Biochemist: The target is a NUDIX hydrolase from Bacteroidales.

Target sequence: MDYTYKYPRMLVTVDALVFLNDNSSIYKILLIQRKNNPFQGHFALPGGFVDMNETLNDAAARELLEETGLEGVELNQLYVFDEPNRDPRDRNICVAFYGFTSPENSKIRGGDDAEYAEWINLNELPLLAFDHSEIIRFARNKLGI

Starting minibinder sequence: REFTREEYKKYAEGRSTDFLKDFVKQFEKYKKSKDYSKGSPSFKNYEGLYNIYLEVLEERKNQ

The two are predicted to dock like this:
């Protein structure tokens, strides 16, 4: 189904920053490797476009489950990242969410699925797609982690 | 679909100098850490962006 708008519309995505603390001094964050362009093969936050019939929070939980298999994490809104040129595809506003989980709820899909998911040491982050390194830096500062 | 070098360069031209410098710094650190194989598809993709970002940064210095 195609939509036509009288005025220009921005796209809306969500990203989920899920942090794991297992009583060590170092948090881990859940990342995926992108299957599609742009930035194919780069690590990125789990996330995606918001569907017409869901809330932003539901979209974040849905994308997290679809891309990583992880569920049961309370997701809270972190911030809105709205730089006009942050996405090479289109004008894309990202509403970022964050949550904390524990080793008891940290089971994720293996690397054989369409999206590869991995817990990454927060102090040893790989290069990330888009502005996701900046988003993680923002979250660390705001949350004191 | 594939994004062309020109599309990635246009993206880079729209980003701040600080953003580009930060990515360049991160890649140089990543290259030294040997976290990825230099021959892997992921490394080649990151290196491609690194080269584009350096090009844009150099062009800005010559303005």
């Amino acid at each position: 189904m195609d939509y036509t708008y009288k005025y220009p519309r921005m796209l809306v995505t969500v990203d989920a920053l899920v942090f794991l603390n297992d009583n060590s001094s170092i948090y881990k964050i859940l990342l995926i490797q992108r299957k599609n362009n742009p930035f194919q093969g780069h690590f990125a936050l789990p996330g995606g476009f918001v569907d017409m019939n869901e809330t932003l929070n539901d979209a974040a939980a849905r994308e997290l489950l679809e891309e990583t298999g992880l569920e049961g994490v309370e997701l809270n809104q972190l911030y809105v990242f709205d730089e006009p040129n942050r996405d090479p595809r289109d004008r894309n506003i990202c509403v970022a969410f964050y949550g904390f989980t524990s080793p008891e709820n940290s089971k994720i899909r293996g690397g054989d699925d369409a999206e590869y998911a991995e817990w990454i040491n927060l102090n040893e982050l790989p290069l990330l797609a888009f502005d996701h390194s900046e988003i993680i830096r923002f979250a660390r500062n705001k949350l004191g982690i | 679909r594939e994004f062309t070098r020109e599309e990635y360069k246009k993206y880079a031209e729209g980003r701040s100098t600080d953003f580009l410098k930060d990515f360049v710094k991160q890649f140089e650190k990543y290259k030294k850490s040997k976290d990825y194989s230099k021959g892997s598809p992921s490394f080649k993709n990151y290196e491609g962006l690194y080269n584009i970002y350096l090009e844009v940064l150099e062009e800005r210095k010559n303005q």

Structural biologist: All the structures and binding outcomes here are computational predictions, and none has been measured.

Biochemist: What does D18L/P41V do to the starting binder?

Structural biologist: It is predicted to improve binding, and becomes the parent sequence. In helix 3, V41 rests against target Q40, where proline made no lasting contact; position 18 stays off the interface. Hydrogen bonds also rearrange, with binder Q26 now reaching the backbone of target L125 and P126, so the valine may be only part of the explanation.

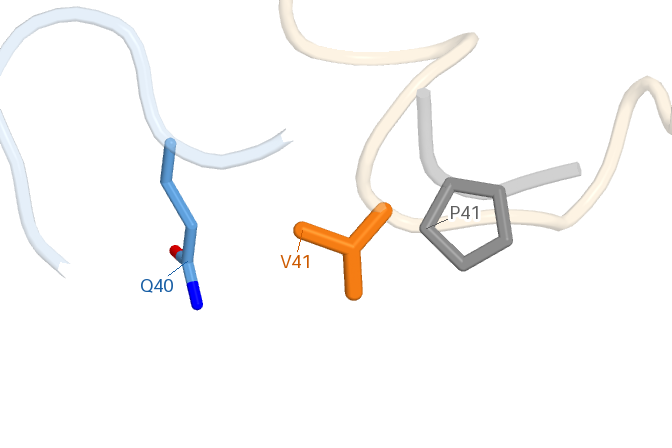
P41V beside target Q40, with the old side chain gray, the new one orange and the target blue. In every panel, a dashed line is a polar contact in that particular model; the description keeps to bonds found in a majority of the models.

Biochemist: What about E2A/F3N/F19Y?

Structural biologist: The predicted effect is strongly negative, and the mutant cannot be placed reliably. The parent's F3, in the N-terminal loop, nestles against target N37, P38, P88 and R89. A small polar asparagine would probably give up that packing, though the other mutations may contribute.

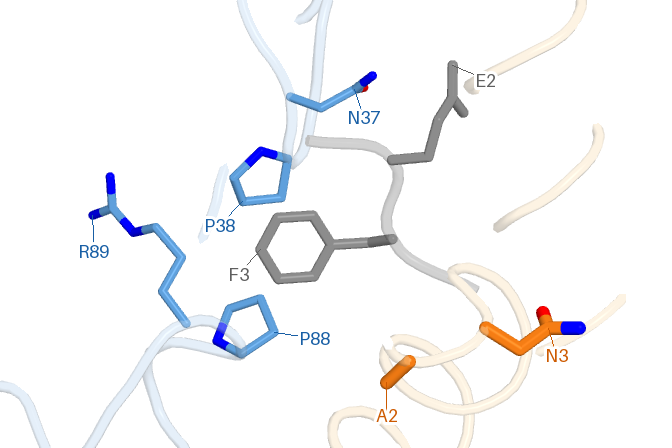
F3N and E2A laid onto the parent's pose, near target N37, P38, P88 and R89.

Biochemist: How does E2D/F19A/D22L fare?

Structural biologist: It is a poorer predicted binder. In helix 2, alanine keeps little of F19's contact with target E134, and leucine cannot form D22's salt bridge to target R137. A new hydrogen bond from binder D2 to target N37 apparently fails to compensate.

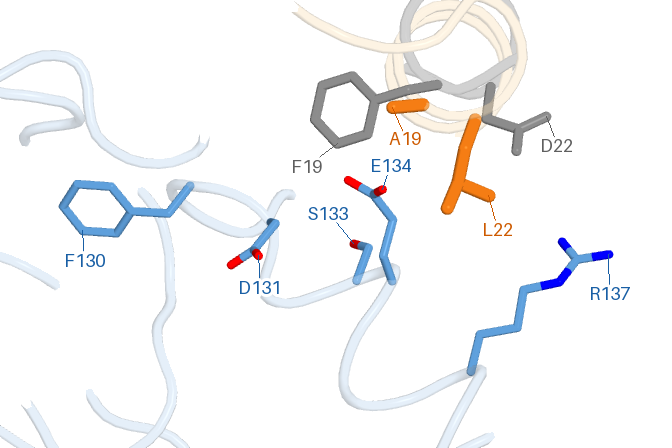
F19A and D22L with target F130, D131, S133, E134 and R137.

Biochemist: And R1K/N45H/L49I?

Structural biologist: That is expected to hurt. Binder N45 hydrogen-bonds to the backbone of target Q40, whereas histidine only grazes that loop. K1 and I49 keep their predecessors' contacts, but binder Q26 loses its bonds to the target backbone. The missing hydrogen bonds are a plausible cause.

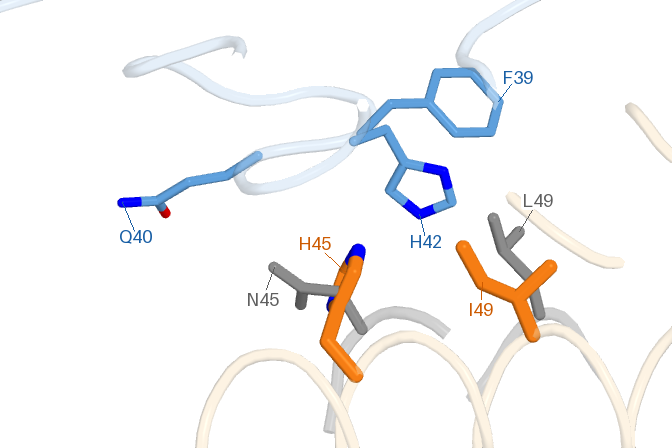
N45H and L49I beside target F39, Q40 and H42.

Biochemist: What happens with Y46W alone?

Structural biologist: It is computed to be unfavorable. Both rings lie against target G41, H42 and L127 and hydrogen-bond to the G41 backbone, so the contacts don't explain the preference for tyrosine in helix 3.

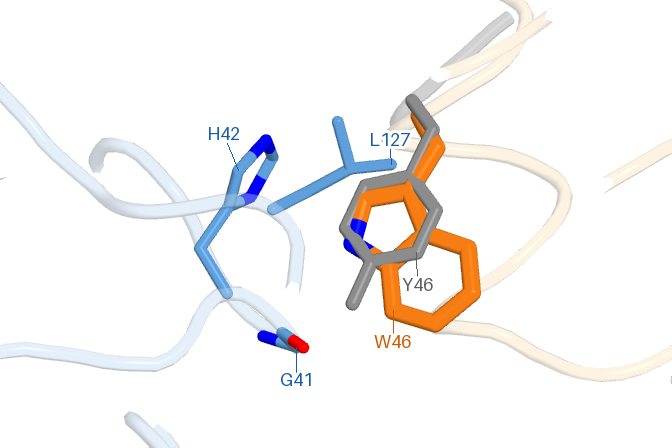
Y46W with target G41, H42 and L127.

Biochemist: What does F3K/D22P give?

Structural biologist: A far poorer predicted binder, with no dependable bound arrangement. Lysine replaces the ring lying against target P38 and P88 and would put positive charge near target R89. Proline removes the acid that pairs with target R137 and may distort binder helix 2. Either could be responsible.

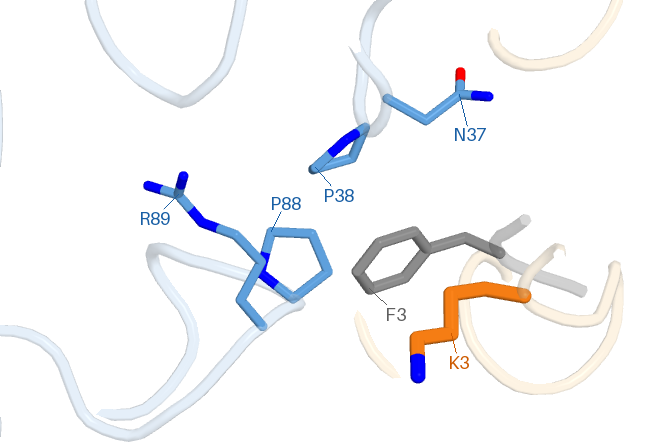
F3K overlaid on the parent's pose, near target N37, P38, P88 and R89.

Biochemist: How about R1Q/F3L/N45Y?

Structural biologist: The predicted effect is negative. L3 still meets target P38 and P88 but no longer N37 or R89, suggesting that leucine covers too little of this surface. Y45 bonds to target Q40 without keeping asparagine's backbone bond, and Q1 remains marginal.

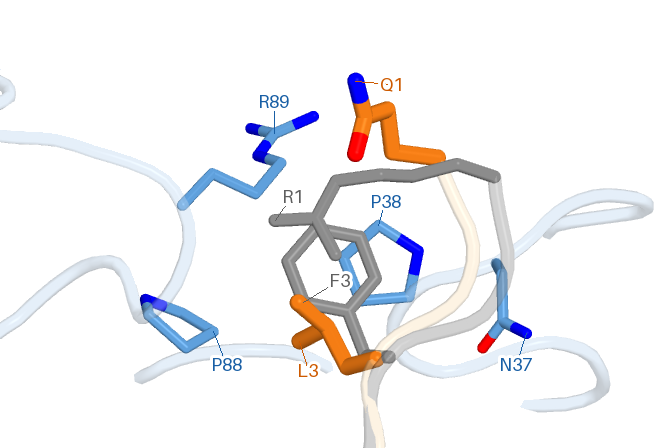
F3L and R1Q near target N37, P38, P88 and R89.

Biochemist: And Y11L/D22E?

Structural biologist: It is predicted to impair binding severely, leaving the binder's position uncertain. In the parent's helix 1, Y11 sits among target F39, R86 and P88 and bonds to the backbone of target F130. Leucine lacks that flat ring and its reach, while E22 at least preserves the charge.

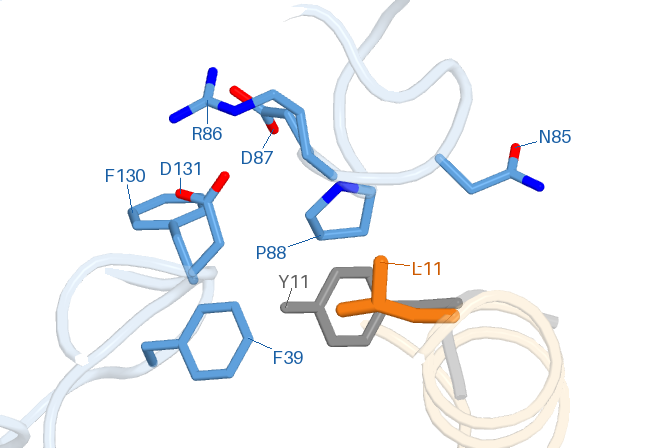
Y11L with target residues including F39, R86, P88 and F130.

Biochemist: What about E2M/Y11L?

Structural biologist: This is also computed to be highly unfavorable, again without a credible complex. Binder E2 only brushes target N37 in the parent, so the shared Y11L is the likely culprit, although it never appears alone.

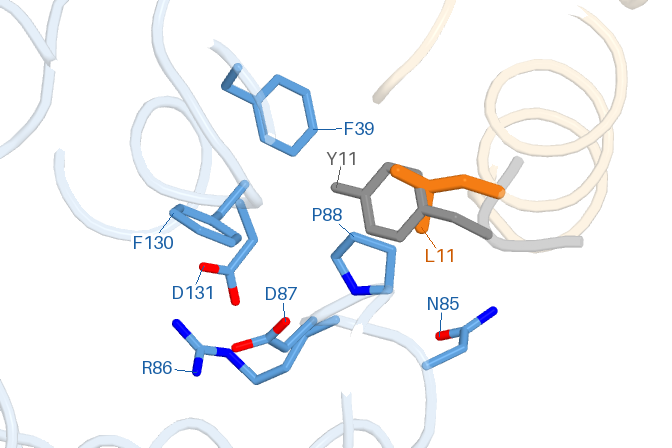
Y11L amid target F39, N85 through P88, F130 and D131.

Biochemist: What does F23Y do?

Structural biologist: It is predicted to improve binding greatly, and joins the parent sequence. This helix 2 ring keeps its contact with target L127, and now also leans on target H42 and hydrogen-bonds to it. Only a hydroxyl is added, so the gain probably comes from reaching a polar partner while preserving the hydrophobic packing.

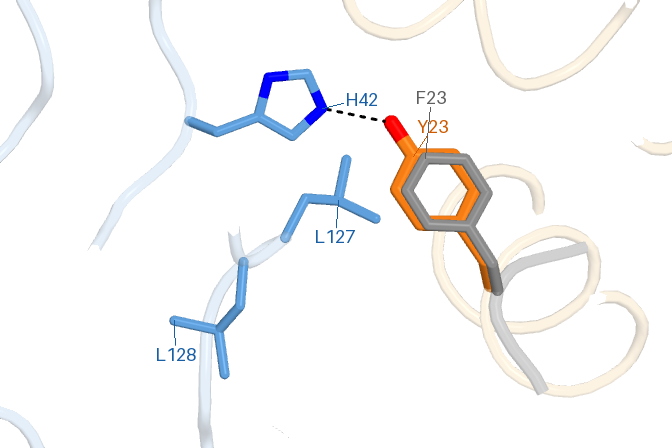
F23Y beside target H42, L127 and L128.

Biochemist: How does Y11W/F19I/N45Q compare with that parent?

Structural biologist: It is expected to hurt. W11 fills the same site, but its hydrogen bond moves from the backbone of target F130 to that of R86. I19 loses touch with target D131, and Q45 bonds to target N37 instead of the Q40 backbone. Their separate effects can't be untangled.

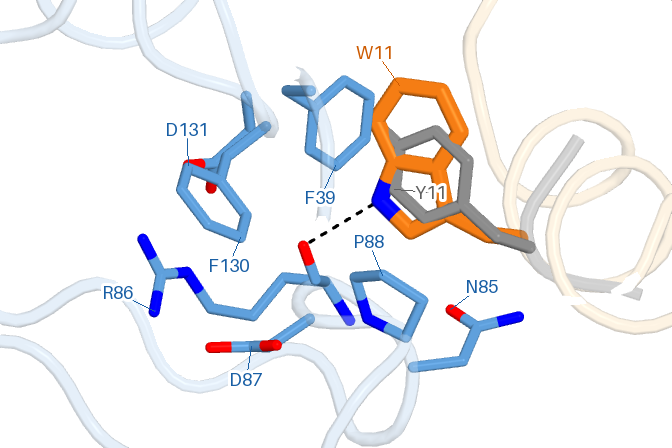
Y11W with target residues including F39, R86, D87, P88 and F130.

Biochemist: And R15K/D22E/Y23M?

Structural biologist: The predicted effect is sharply negative, and no trustworthy complex emerges. Methionine offers target H42 neither Y23's ring nor its hydroxyl, which seems the likeliest reason. Replacing binder R15, which lies against target R86, could add to it.

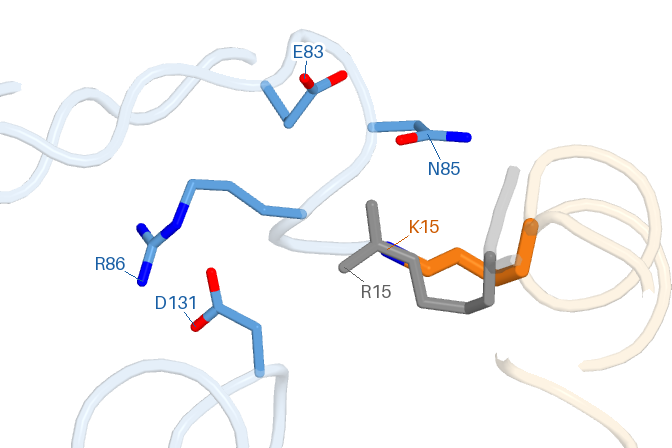
R15K with target E83, N85, R86 and D131.

Biochemist: What comes of E2I/F3N?

Structural biologist: It is a poorer predicted binder. Neither new residue holds on to the target, so F3's packing with target N37, P38 and R89 disappears. Binder Q26 also lets go of target L125 through L127. The ring at position 3 appears to anchor the binder's N-terminal loop.

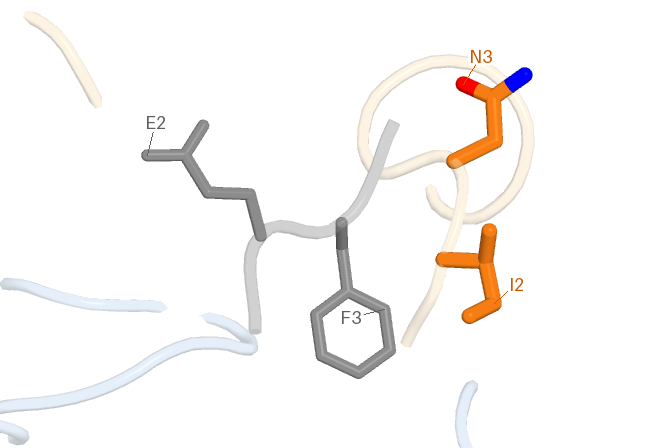
F3N and E2I, with the old binder laid onto the new pose and no target residue close enough to draw.

Biochemist: What about F3W/Y11F/L49V?

Structural biologist: That is computed to be favorable, and all three enter the parent sequence. The broader W3 trades target N37 for F39, P88 and F130 while keeping P38 and R89. F11 gives up tyrosine's hydrogen bond but retains its packing and adds target D131, suggesting the ring matters more than the hydroxyl. V49 still touches target F39. Tryptophan's wider coverage is an attractive explanation, but no mutant isolates it.

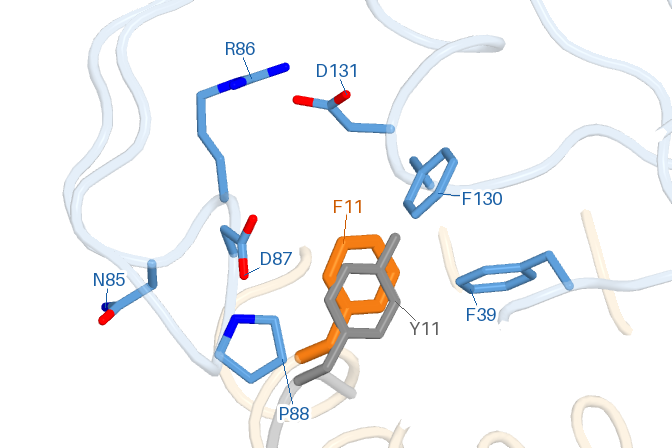
Y11F with target residues including F39, R86, P88, F130 and D131.

Biochemist: How does E2D/D22E fare?

Structural biologist: Predicted binding is essentially unchanged. The shorter D2 still touches target N37 but loses E2's hydrogen bonds to target N37 and R89. Either acid at 22 only skims target R137, and binder R15 gains a salt bridge to target E83, perhaps offsetting the loss. The parent stays.

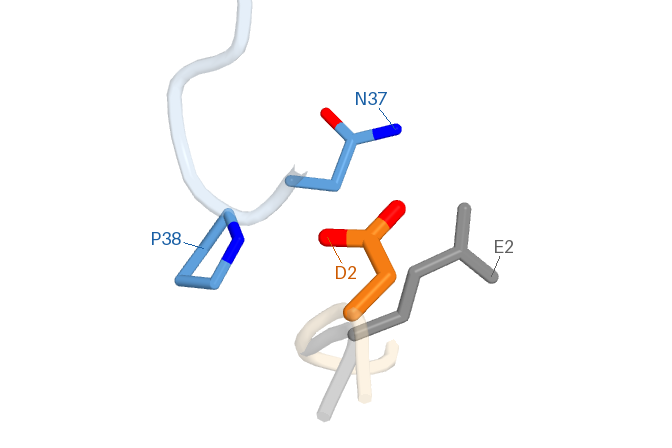
E2D beside target N37 and P38.

Biochemist: And D22E/Q26L?

Structural biologist: The predicted effect is neutral, so neither is kept. Here E22 does form a salt bridge with target R137. L26 cannot make glutamine's backbone hydrogen bonds, but it lies against target P126 and L127, which suit a nonpolar side chain. Gains and losses may cancel.

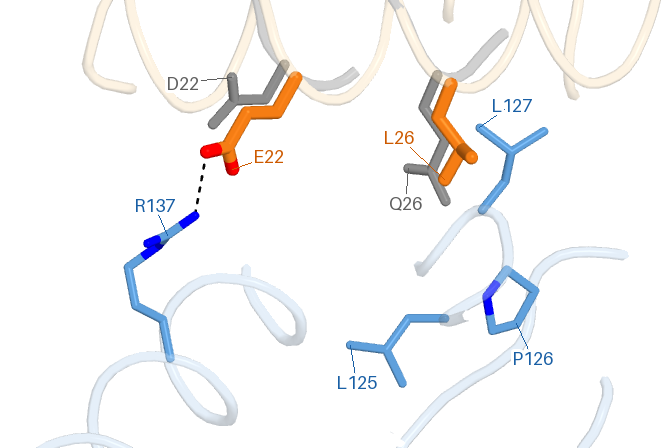
Q26L and D22E with target L125, P126, L127 and R137.

Biochemist: What does W3V/Y46Q/V49N do?

Structural biologist: It is predicted to impair binding. V3 falls short of target F39 and F130. Q46 keeps the bond to the target G41 backbone but loses the packing there, and N49 exchanges contact with target F39 for a hydrogen bond to target H42. All three shed nonpolar surface, which probably outweighs the new bond.

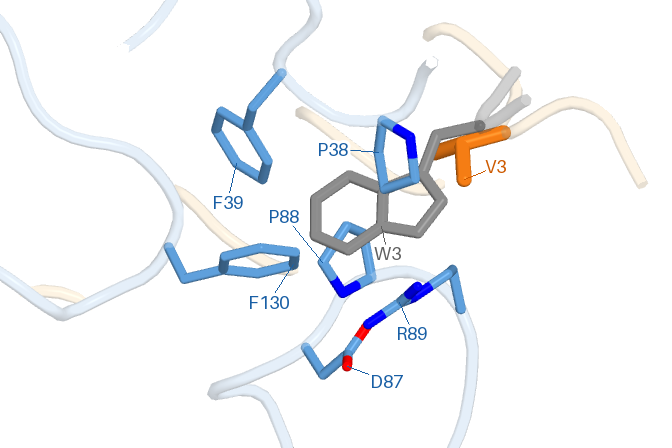
W3V with target P38, F39, D87, P88, R89 and F130.

Biochemist: How about E7D/R15K/Q26V?

Structural biologist: It is computed to be about level with the parent, which is retained. D7 gains a salt bridge to target R89. K15 keeps the bridge to target E134 but loses arginine's links to target D131 and N85, while V26 touches target L127 without glutamine's hydrogen bonds. The new charge pair may balance those losses.

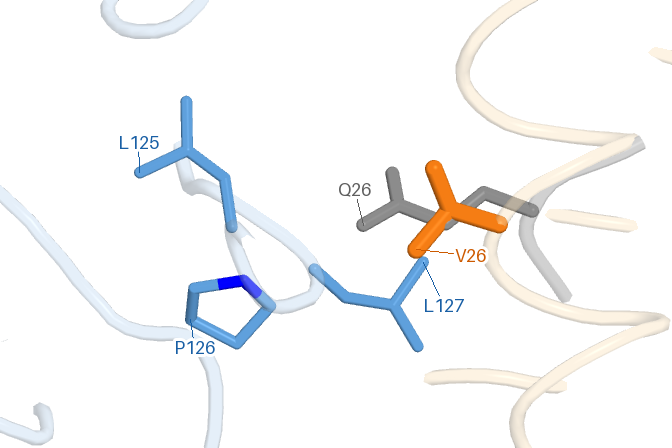
Q26V beside target L125, P126 and L127.

Biochemist: Which design comes out best overall?

Structural biologist: The one carrying F3W/Y11F/D18L/F23Y/P41V/L49V, a far better predicted binder than the start.

Final sequence: REWTREEYKKFAEGRSTLFLKDYVKQFEKYKKSKDYSKGSVSFKNYEGVYNIYLEVLEERKNQ

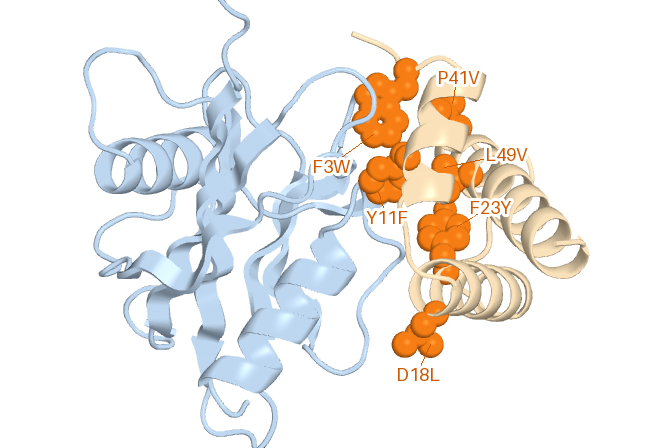
The final complex, with the target pale blue, the binder pale orange and side chains that differ from the start as orange spheres.

Biochemist: So what does this target want from a binder?

Structural biologist: The predictions favor aromatic rings against its loops. The clearest case is binder Y23, which packs with target L127 and hydrogen-bonds to target H42. On that same patch, binder position 46 prefers tyrosine to tryptophan. Around target P38, F39, P88 and F130, they favor a broad ring such as tryptophan at binder position 3, and phenylalanine or tyrosine at 11, though that evidence comes from combined mutations.

In support, the favored binders keep F19 against target E134, N45 bonded to the target Q40 backbone, and a nonpolar residue at 49 against target F39. Binder positions 7, 15 and 26 look more forgiving, and 22 accepts either acid. The changes to avoid, by these predictions, are removing the rings at 3, 11, 19, 23 or 46, enlarging N45, and probably putting proline in helix 2.